# Substitutions in a minibinder against a bacterial dienelactone hydrolase domain-containing protein

The target is a dienelactone hydrolase domain-containing protein from bacteria.

Target sequence: MSTTAIVTFASEAGQAKGHLARPGKGVPGIIVLQEWWGLVPHIRDVTGRFAALGYLALAPDLYHGKSTLEAAEAEHLMKGLDWGRAAKEIAGAVKYLREVEGATRIGVTGFCMGGALTVIAAAQPGVDAYVAFYGFPPAGAAPLEKIMAPGLIFFGEREEYFSVPDAQAFAEAQRKRGCELEVIVYPGAGHAFFNNTRPEAYREDASNYAWRRTLEHFGRHLRLG

Starting binder sequence: GLARLKERLLRRAARAYERGDRALAERIAERLERIAARLSEKLARDVRRQLAFVRRLFDRGDYERAQGYVEWLIEIIVNYLRRNPDRLRRERRR

Folding the sequences together gives this model.
């Protein structure tokens, strides 16, 4: 049904690349943002899962060809990430899906580092819905008050790397502004509970729940008929 | 050297996974596990965990995704060898 390709697209930071999973044209699109490991098969697998359900799915390669299994190298890559460049590349990916691939509406989702970048991306034009997994940006990273798109943010109860209270405070502020945002904290789960290639972190119950809620959220907001 | 090793591994992976050849797929997995074990105990554990997932994909007939994971593991191992030249010498085909 779907096909995959490495695509090159323009951005304000120059040419960027990504992994595209394509069911066809005239469907909604989803940007899938990587963990600190890079654009690894787990992330490409997530694009394939969305494509099997009829979404155009694009994972931009924010590490420009690099990836790792080693935490020390992942930390080095993440510390070297130019977040401004990343935001421009993500905006380019949104524009590419809409203008070149014909996506009708655009969702953004992402995991860990990509979860934080998902929230940042939602503050930019062209994002119609977002779902962030176990990530939230530091204060001042983007004008989050400008986010109008409906959102969903997942954490595990034992989250230890990102501030759940900061995400909850943001959700309260968004609700006061009339914007839809729900923060879900799943009992017993820790960081990276969705990554089924890492058995030490993976929680099937939390992952299945979050996937169902993600599909409901994107279905409501991206598939308007 | 390293380019030839990578090319050889990728060719064997393509052959194994495009055809669903379990015996060849297992030989490739064992090769990757052996290389990783000589490089680092931690890398060996991580590669083994990833290959367990690959085997589950293979068992379900999802050869395309299984191939993608294996090709990525080949990249990871080649990058590790690139950073460790003494170990590259030991991995060269005689």
């Amino acid at each position: 049904m779907s096909t995959t390709a490495i695509v090159t697209f323009a951005s304000e930071a120059g040419q960027a690349k990504g992994h595209l999973a394509r069911p066809g044209k005239g469907v909604p699109g989803i940007i899938v943002l990587q963990e600190w490991w890079g654009l690894v098969p787990h992330i490409r697998d997530v694009t394939g899962r969305f494509a099997a359900l009829g979404y155009l799915a694009l994972a931009p390669d924010l590490y420009h060809g690099k990836s790792t299994l080693e935490a020390a190298e992942a930390e080095h890559l993440m510390k070297g990430l130019d977040w401004g460049r990343a935001a421009k590349e993500i905006a380019g990916a949104v524009k590419y899906l809409r203008e070149v691939e014909g996506a009708t509406r655009i969702g953004v989702t992402g995991f860990c580092m990509g979860g934080a970048l998902t929230v940042i991306a939602a503050a930019q034009p062209g994002v119609d819905a977002y779902v962030a997994f176990y990530g939230f940006p530091p204060a001042g990273a983007a004008p989050l008050e400008k986010i109008m798109a409906p959102g969903l943010i997942f954490f595990g109860e034992r989250e230890e790397y990102f501030s759940v209270p900061d995400a909850q405070a943001f959700a309260e502020a968004q609700r006061k502004r009339g914007c839809e945002l729900e923060v879900i904290v799943y009992p017993g789960a820790g960081h990276a509970f969705f990554n089924n290639t890492r058995p030490e972190a993976y929680r099937e119950d939390a992952s299945n729940y979050a996937w169902r809620r993600t599909l409901e959220h994107f279905g409501r907001h991206l598939r308007l008929g | 050297g390293l380019a030839r090793l990578k090319e050889r591994l990728l060719r064997r992976a393509a052959r194994a996974y495009e055809r669903g050849d379990r015996a060849l797929a297992e030989r490739i997995a064992e090769r990757l596990e052996r290389i990783a074990a000589r490089l680092s105990e931690k890398l060996a554990r991580d590669v083994r965990r990833q290959l367990a997932f690959v085997r589950r994909l293979f068992d379900r007939g999802d050869y395309e995704r299984a191939q993608g994971y294996v090709e990525w593991l080949i990249e990871i191992i080649v990058n590790y060898l690139r950073r460790n030249p003494d170990r590259l010498r030991r991995e060269r085909r005689r």

Every structure and outcome described here comes from computational prediction, and binding has not been measured.

## 1. Trp72 to Leu

The starting design is the first template, the running best against which a step is compared. Its Trp72, in helix 4, packs against the target's Val40, Pro41 and Leu69 and hydrogen-bonds to Ser67. With Leu in its place, the binder comes out behind in the prediction and has no reliable placement on the target. Leucine is hydrophobic, but probably cannot replace the broad indole ring and its hydrogen-bond donor.

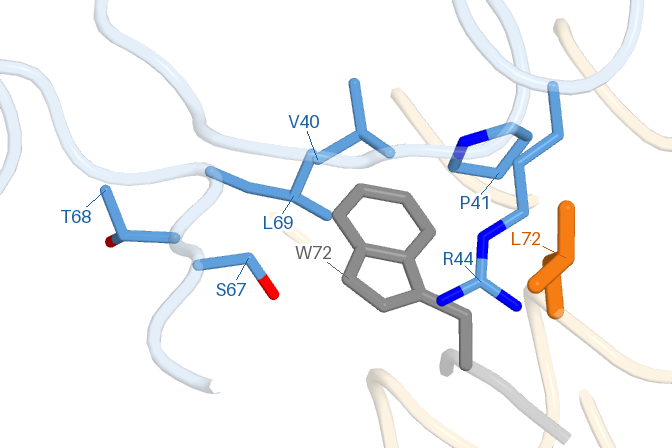
Trp72 to Leu beside target Val40, Pro41, Ser67 and Leu69, with the old side chain gray, the new one orange and target residues blue. Only one of the repeated predictions is pictured each time, with dashes for its possible hydrogen bonds; only those that persist from model to model count as bonds in the text.

## 2. Arg65 to His

Binder Arg65, also in helix 4, forms a salt bridge with the target's Asp45. Substituting His puts the design behind in the prediction, and its position on the target becomes uncertain. Histidine is shorter and mostly uncharged at neutral pH, so it is unlikely to sustain the ion pair.

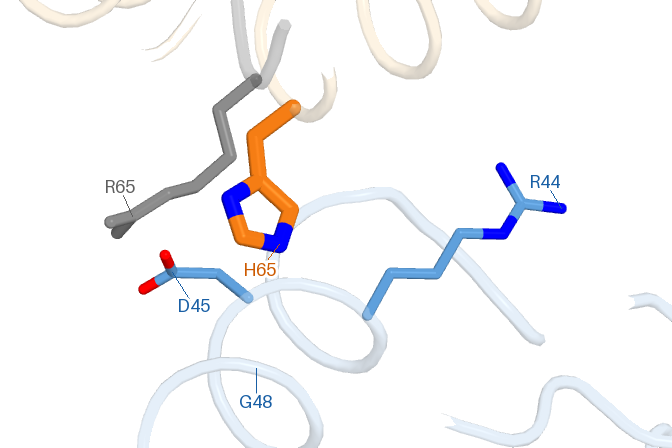
Arg65 to His near target Arg44, Asp45 and Gly48.

## 3. Arg49 to Met and Gly68 to Asn

In binder helix 3, Arg49 lies against the target's Pro199 and pairs with Glu200, while Gly68 in helix 4 only grazes target Pro41 and Arg44. Changed to Met and Asn respectively, they come out ahead in the prediction, and both enter the template.

Met49 gives up the salt bridge but packs on target Arg198 as well as Pro199, and Asn68 remains marginal. A flexible, nonpolar side chain may suit the proline ring and the aliphatic stem of the arginine, although neither substitution can be credited alone.

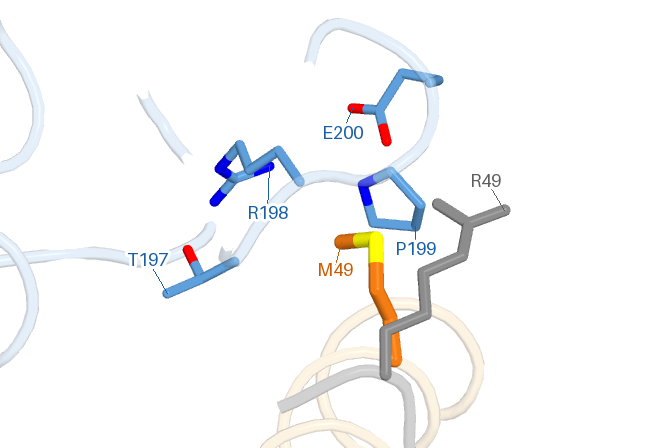
Arg49 to Met beside target Arg198, Pro199 and Glu200.

## 4. Met49 to Phe

The binder's Met49, resting on target Arg198 and Pro199, is exchanged for Phe. This variant falls far behind in the prediction, with no dependable bound arrangement. Arginine and methionine are both flexible and unbranched, which suggests that this loop of the target accommodates a rigid ring poorly.

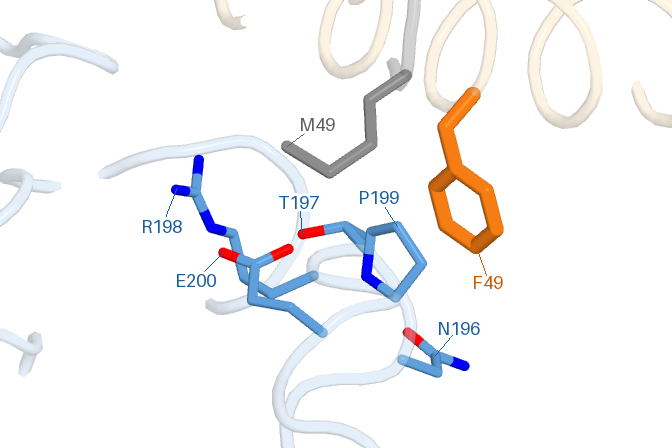
Met49 to Phe near target Thr197, Arg198 and Pro199.

## 5. Val47 to Leu

Val47, in binder helix 3, makes only glancing contact with the target's Leu69. Replacing it with Leu leaves the design about level in the prediction, and the template keeps Val. The contact stays just as faint, so the extra carbon apparently adds little to the interface.

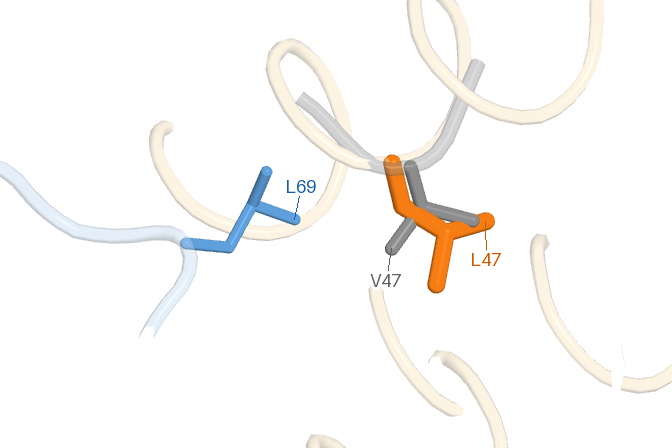
Val47 to Leu near target Leu69.

## 6. Arg83 to Gly

Binder Arg83, in helix 4, forms salt bridges with the target's Glu70 and Glu73. The Gly variant comes out behind in the prediction. Gly83 has no persistent contact with the target, and although binder Tyr80 gains a hydrogen bond to Glu70, this seems too little to offset the lost charge pairing.

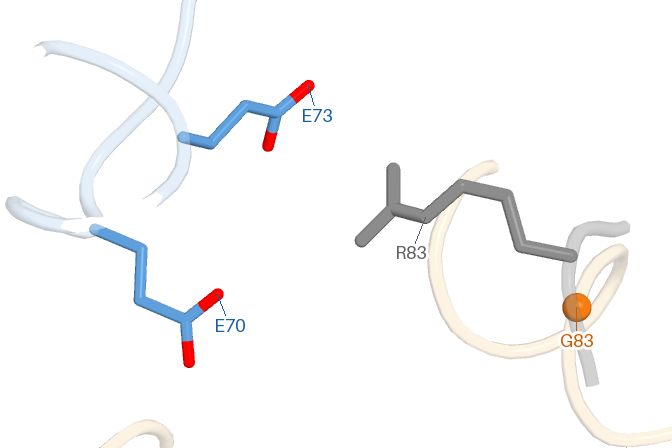
Arg83 to Gly near target Glu70 and Glu73.

## 7. Trp72 to Ser and Leu88 to Phe

This step puts Ser in place of binder Trp72, which contacts target Val40, Pro41, Ser67 and Leu69, and Phe in place of Leu88, a helix 5 residue with no lasting target contact. The prediction places the pair far behind, and the binder cannot be docked with confidence. Given step 1, loss of the indole is the likelier cause, but a contribution from Phe88 cannot be excluded.

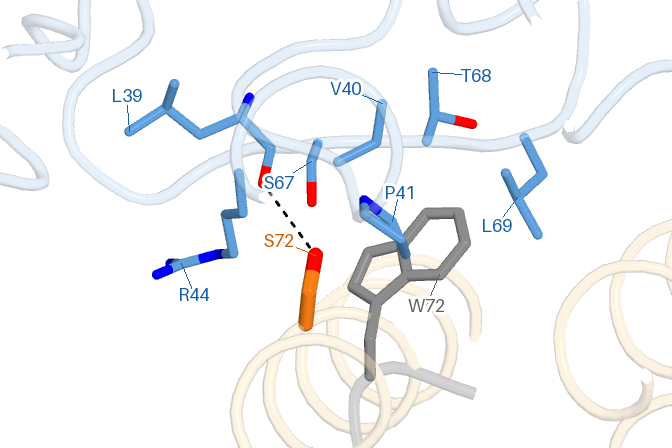
Trp72 to Ser near target Val40, Pro41, Ser67 and Leu69.

## 8. Trp72 to Met

Here binder Trp72 alone is changed, to Met, at the same patch of target Val40, Pro41, Ser67 and Leu69. The design comes out far behind in the prediction, again without a trustworthy placement. Taken with the Leu variant, this suggests that hydrophobicity is insufficient and that the site needs tryptophan's flat surface, its hydrogen bond, or both.

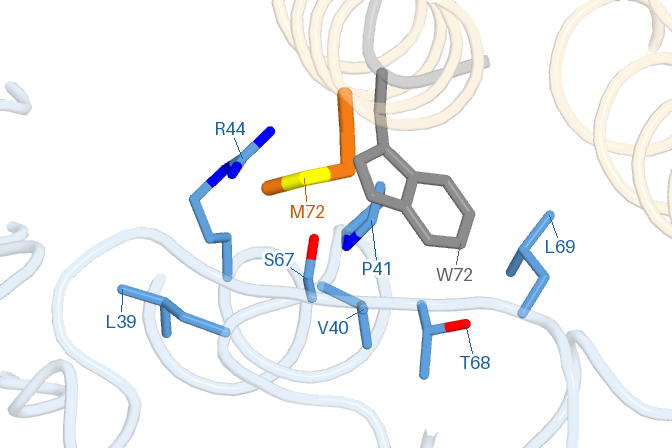
Trp72 to Met near target Val40, Pro41, Ser67 and Leu69.

## 9. Val47 to Gly

Binder Val47, which just brushes the target's Leu69, becomes Gly. In the prediction the variant lands far behind, and its binding position is unresolved. So faint a contact does not explain the loss. Since Leu is tolerated, a hydrophobic side chain here may support helix 3 and the binder's own packing.

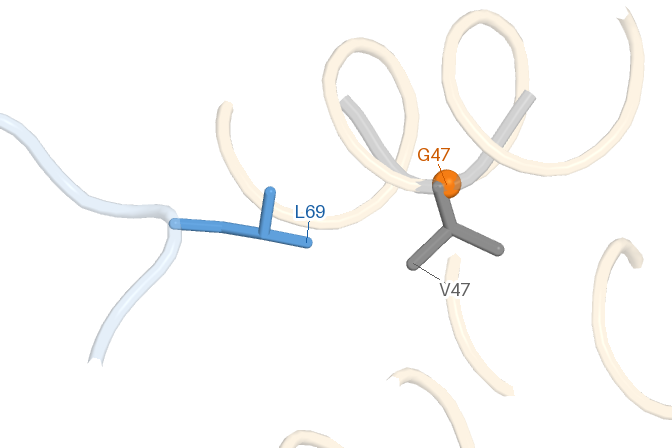
Val47 to Gly near target Leu69, with the variant laid onto the template's pose.

## 10. Ser40 to His

Ser40 sits in a binder loop and has no consistent contact with the target. With His there, the design comes out ahead in the prediction and becomes the template. His40 makes no consistent contact either, so the interface offers no explanation, and any effect on the loop's shape is conjecture.

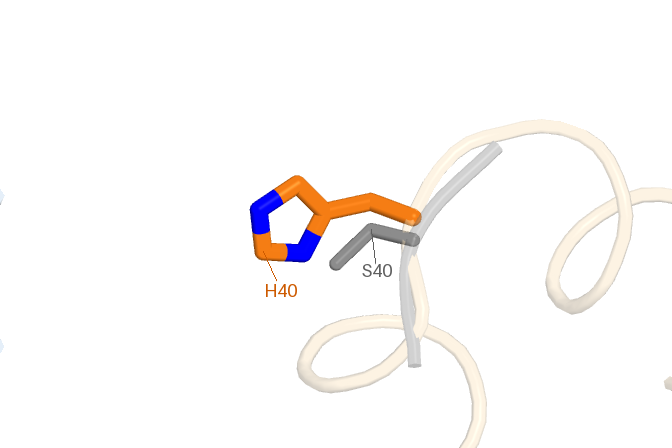
Ser40 to His, with no target residue close enough to be drawn.

## 11. Gln50 to Glu

Gln50, in binder helix 3, packs against target Leu69 and hydrogen-bonds to Thr197, including its backbone. Glu, though nearly identical in shape, comes out far behind in the prediction and yields no credible complex. The substitution removes the amide's hydrogen-bond donor and sets a negative charge beside a leucine, either of which could be costly.

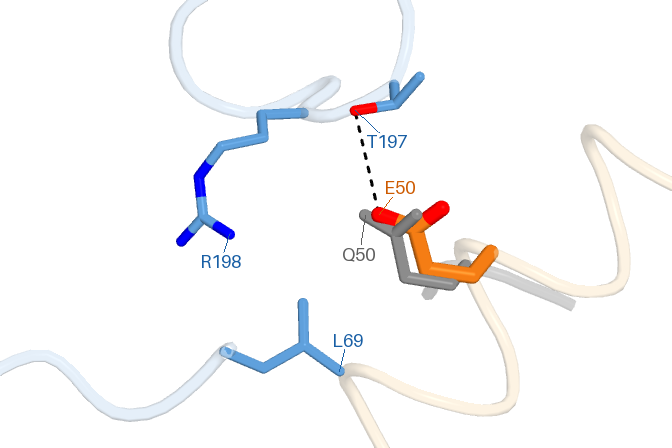
Gln50 to Glu near target Leu69, Thr197 and Arg198.

## 12. Asp46 to Gly

Binder Asp46, in helix 3, lies against the target's Leu69. Replacing it with Gly moves the design ahead in the prediction, and the substitution is carried forward. Gly46 scarcely reaches Leu69, and binder Arg83 loses its salt bridge to target Glu70, so added contacts do not account for the gain. Removing a carboxylate from beside a hydrophobic residue and the acidic Glu70 may be what helps.

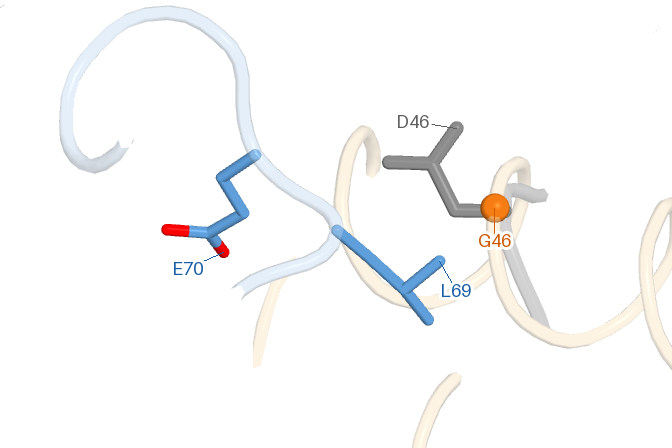
Asp46 to Gly near target Leu69 and Glu70.

## 13. Tyr80 to Arg

Tyr80, in binder helix 4, packs on target Glu70 in the starting design but has no stable target contact in the current template. The Arg variant comes out ahead in the prediction and is adopted as the template. Arg80 forms a salt bridge with Glu70, plausibly supplying the positive partner that this glutamate lost in step 12.

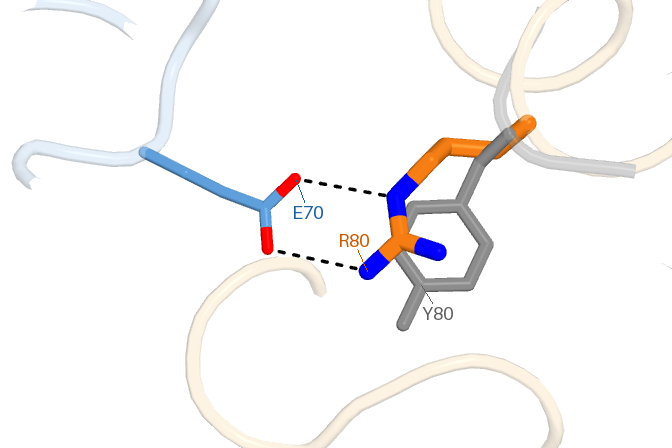
Tyr80 to Arg beside target Glu70.

## 14. Leu43 to Tyr and Arg56 to Ser

In binder helix 3, Leu43 packs against the target's Leu69 and Glu70, and Arg56 lightly touches its Asn196. Changing them to Tyr and Ser respectively leaves the design far behind in the prediction.

Tyr43 keeps the packing and adds contact with target Glu73, including a hydrogen bond, while Ser56 has no lasting contact. Binder Lys42 now meets target Glu70, and binder Arg80 switches from Glu70 to Glu73. However, binder Gln50 and Ile76 lose their packing on target Leu69 and Thr68 respectively. The larger ring may gain peripheral contacts at the expense of central ones, though the two substitutions are not separated.

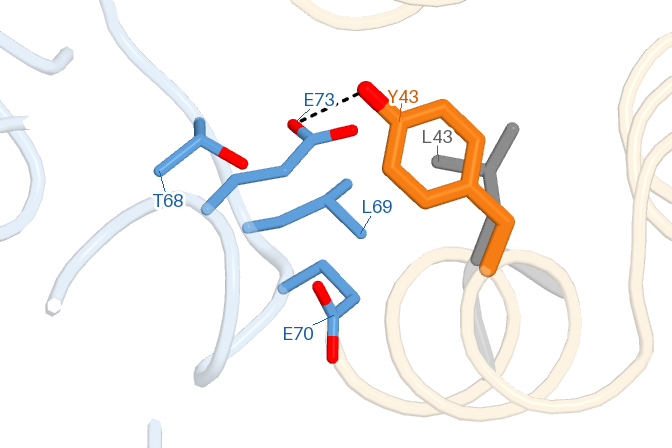
Leu43 to Tyr beside target Thr68, Leu69, Glu70 and Glu73.

## 15. Leu43 to Phe and Arg56 to Gln

Binder Leu43, against target Leu69 and Glu70, now becomes Phe, and Arg56, at the edge of target Asn196, becomes Gln. The combination comes out behind in the prediction. Phe43 retains leucine's contacts and Gln56 holds none, while binder Gln50 and Ile76 again lose their packing. The repeated pattern fits an aromatic ring nudging the binder off this target loop, but both variants also lack Arg56, so the cause remains open.

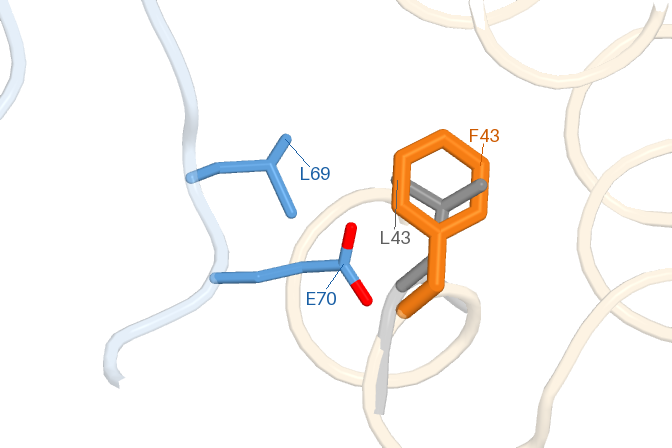
Leu43 to Phe beside target Leu69 and Glu70.

## What the target asks of a binder

The best design is the template from step 13, carrying Ser40 to His, Asp46 to Gly, Arg49 to Met, Gly68 to Asn and Tyr80 to Arg. It comes out far ahead of the starting design in the prediction, with a confidently modelled interface.

Final binder sequence: GLARLKERLLRRAARAYERGDRALAERIAERLERIAARLHEKLARGVRMQLAFVRRLFDRGDYERAQNYVEWLIEIIVNRLRRNPDRLRRERRR

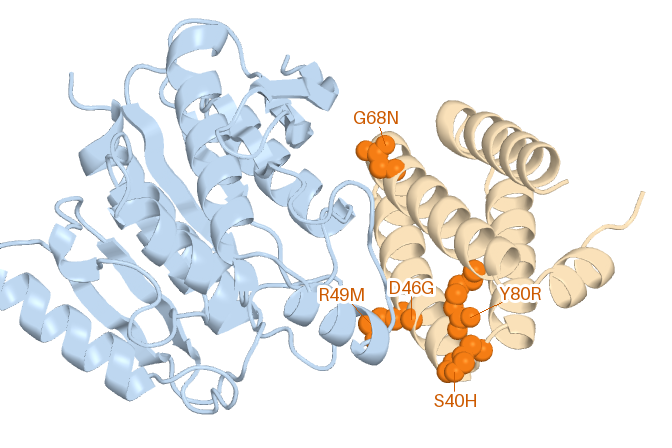
The final complex, with the target pale blue, the binder pale orange and side chains that differ from the start as orange spheres.

Binder helices 3 and 4 carry the interface. At its centre, the predictions favor Trp72 against target Val40, Pro41 and Leu69, with a hydrogen bond to Ser67, and the neutral amide of Gln50 between target Leu69 and Thr197. They also favor arginines facing the target's acidic residues: Arg65 for Asp45, Arg80 for Glu70 and Arg83 for Glu73.

Around these, flexible Met49 covers target Arg198 and Pro199, and Leu43 packs on target Leu69 and Glu70. Three binder positions contribute without having been varied: Phe53 rests on target Asn196 and Thr197, Ile76 rests on Thr68, and Tyr69 packs on Pro41, Asp45 and Thr197 while hydrogen-bonding to Asp45 and the backbone of His42.

In the binder, the predictions argue against smaller replacements for Trp72, acidic residues at 46 and 50, phenylalanine at 49, and glycine at 47, where Val or Leu serves. With less certainty, they favor keeping Leu43 and Arg56 over an aromatic ring at 43 paired with a neutral residue at 56.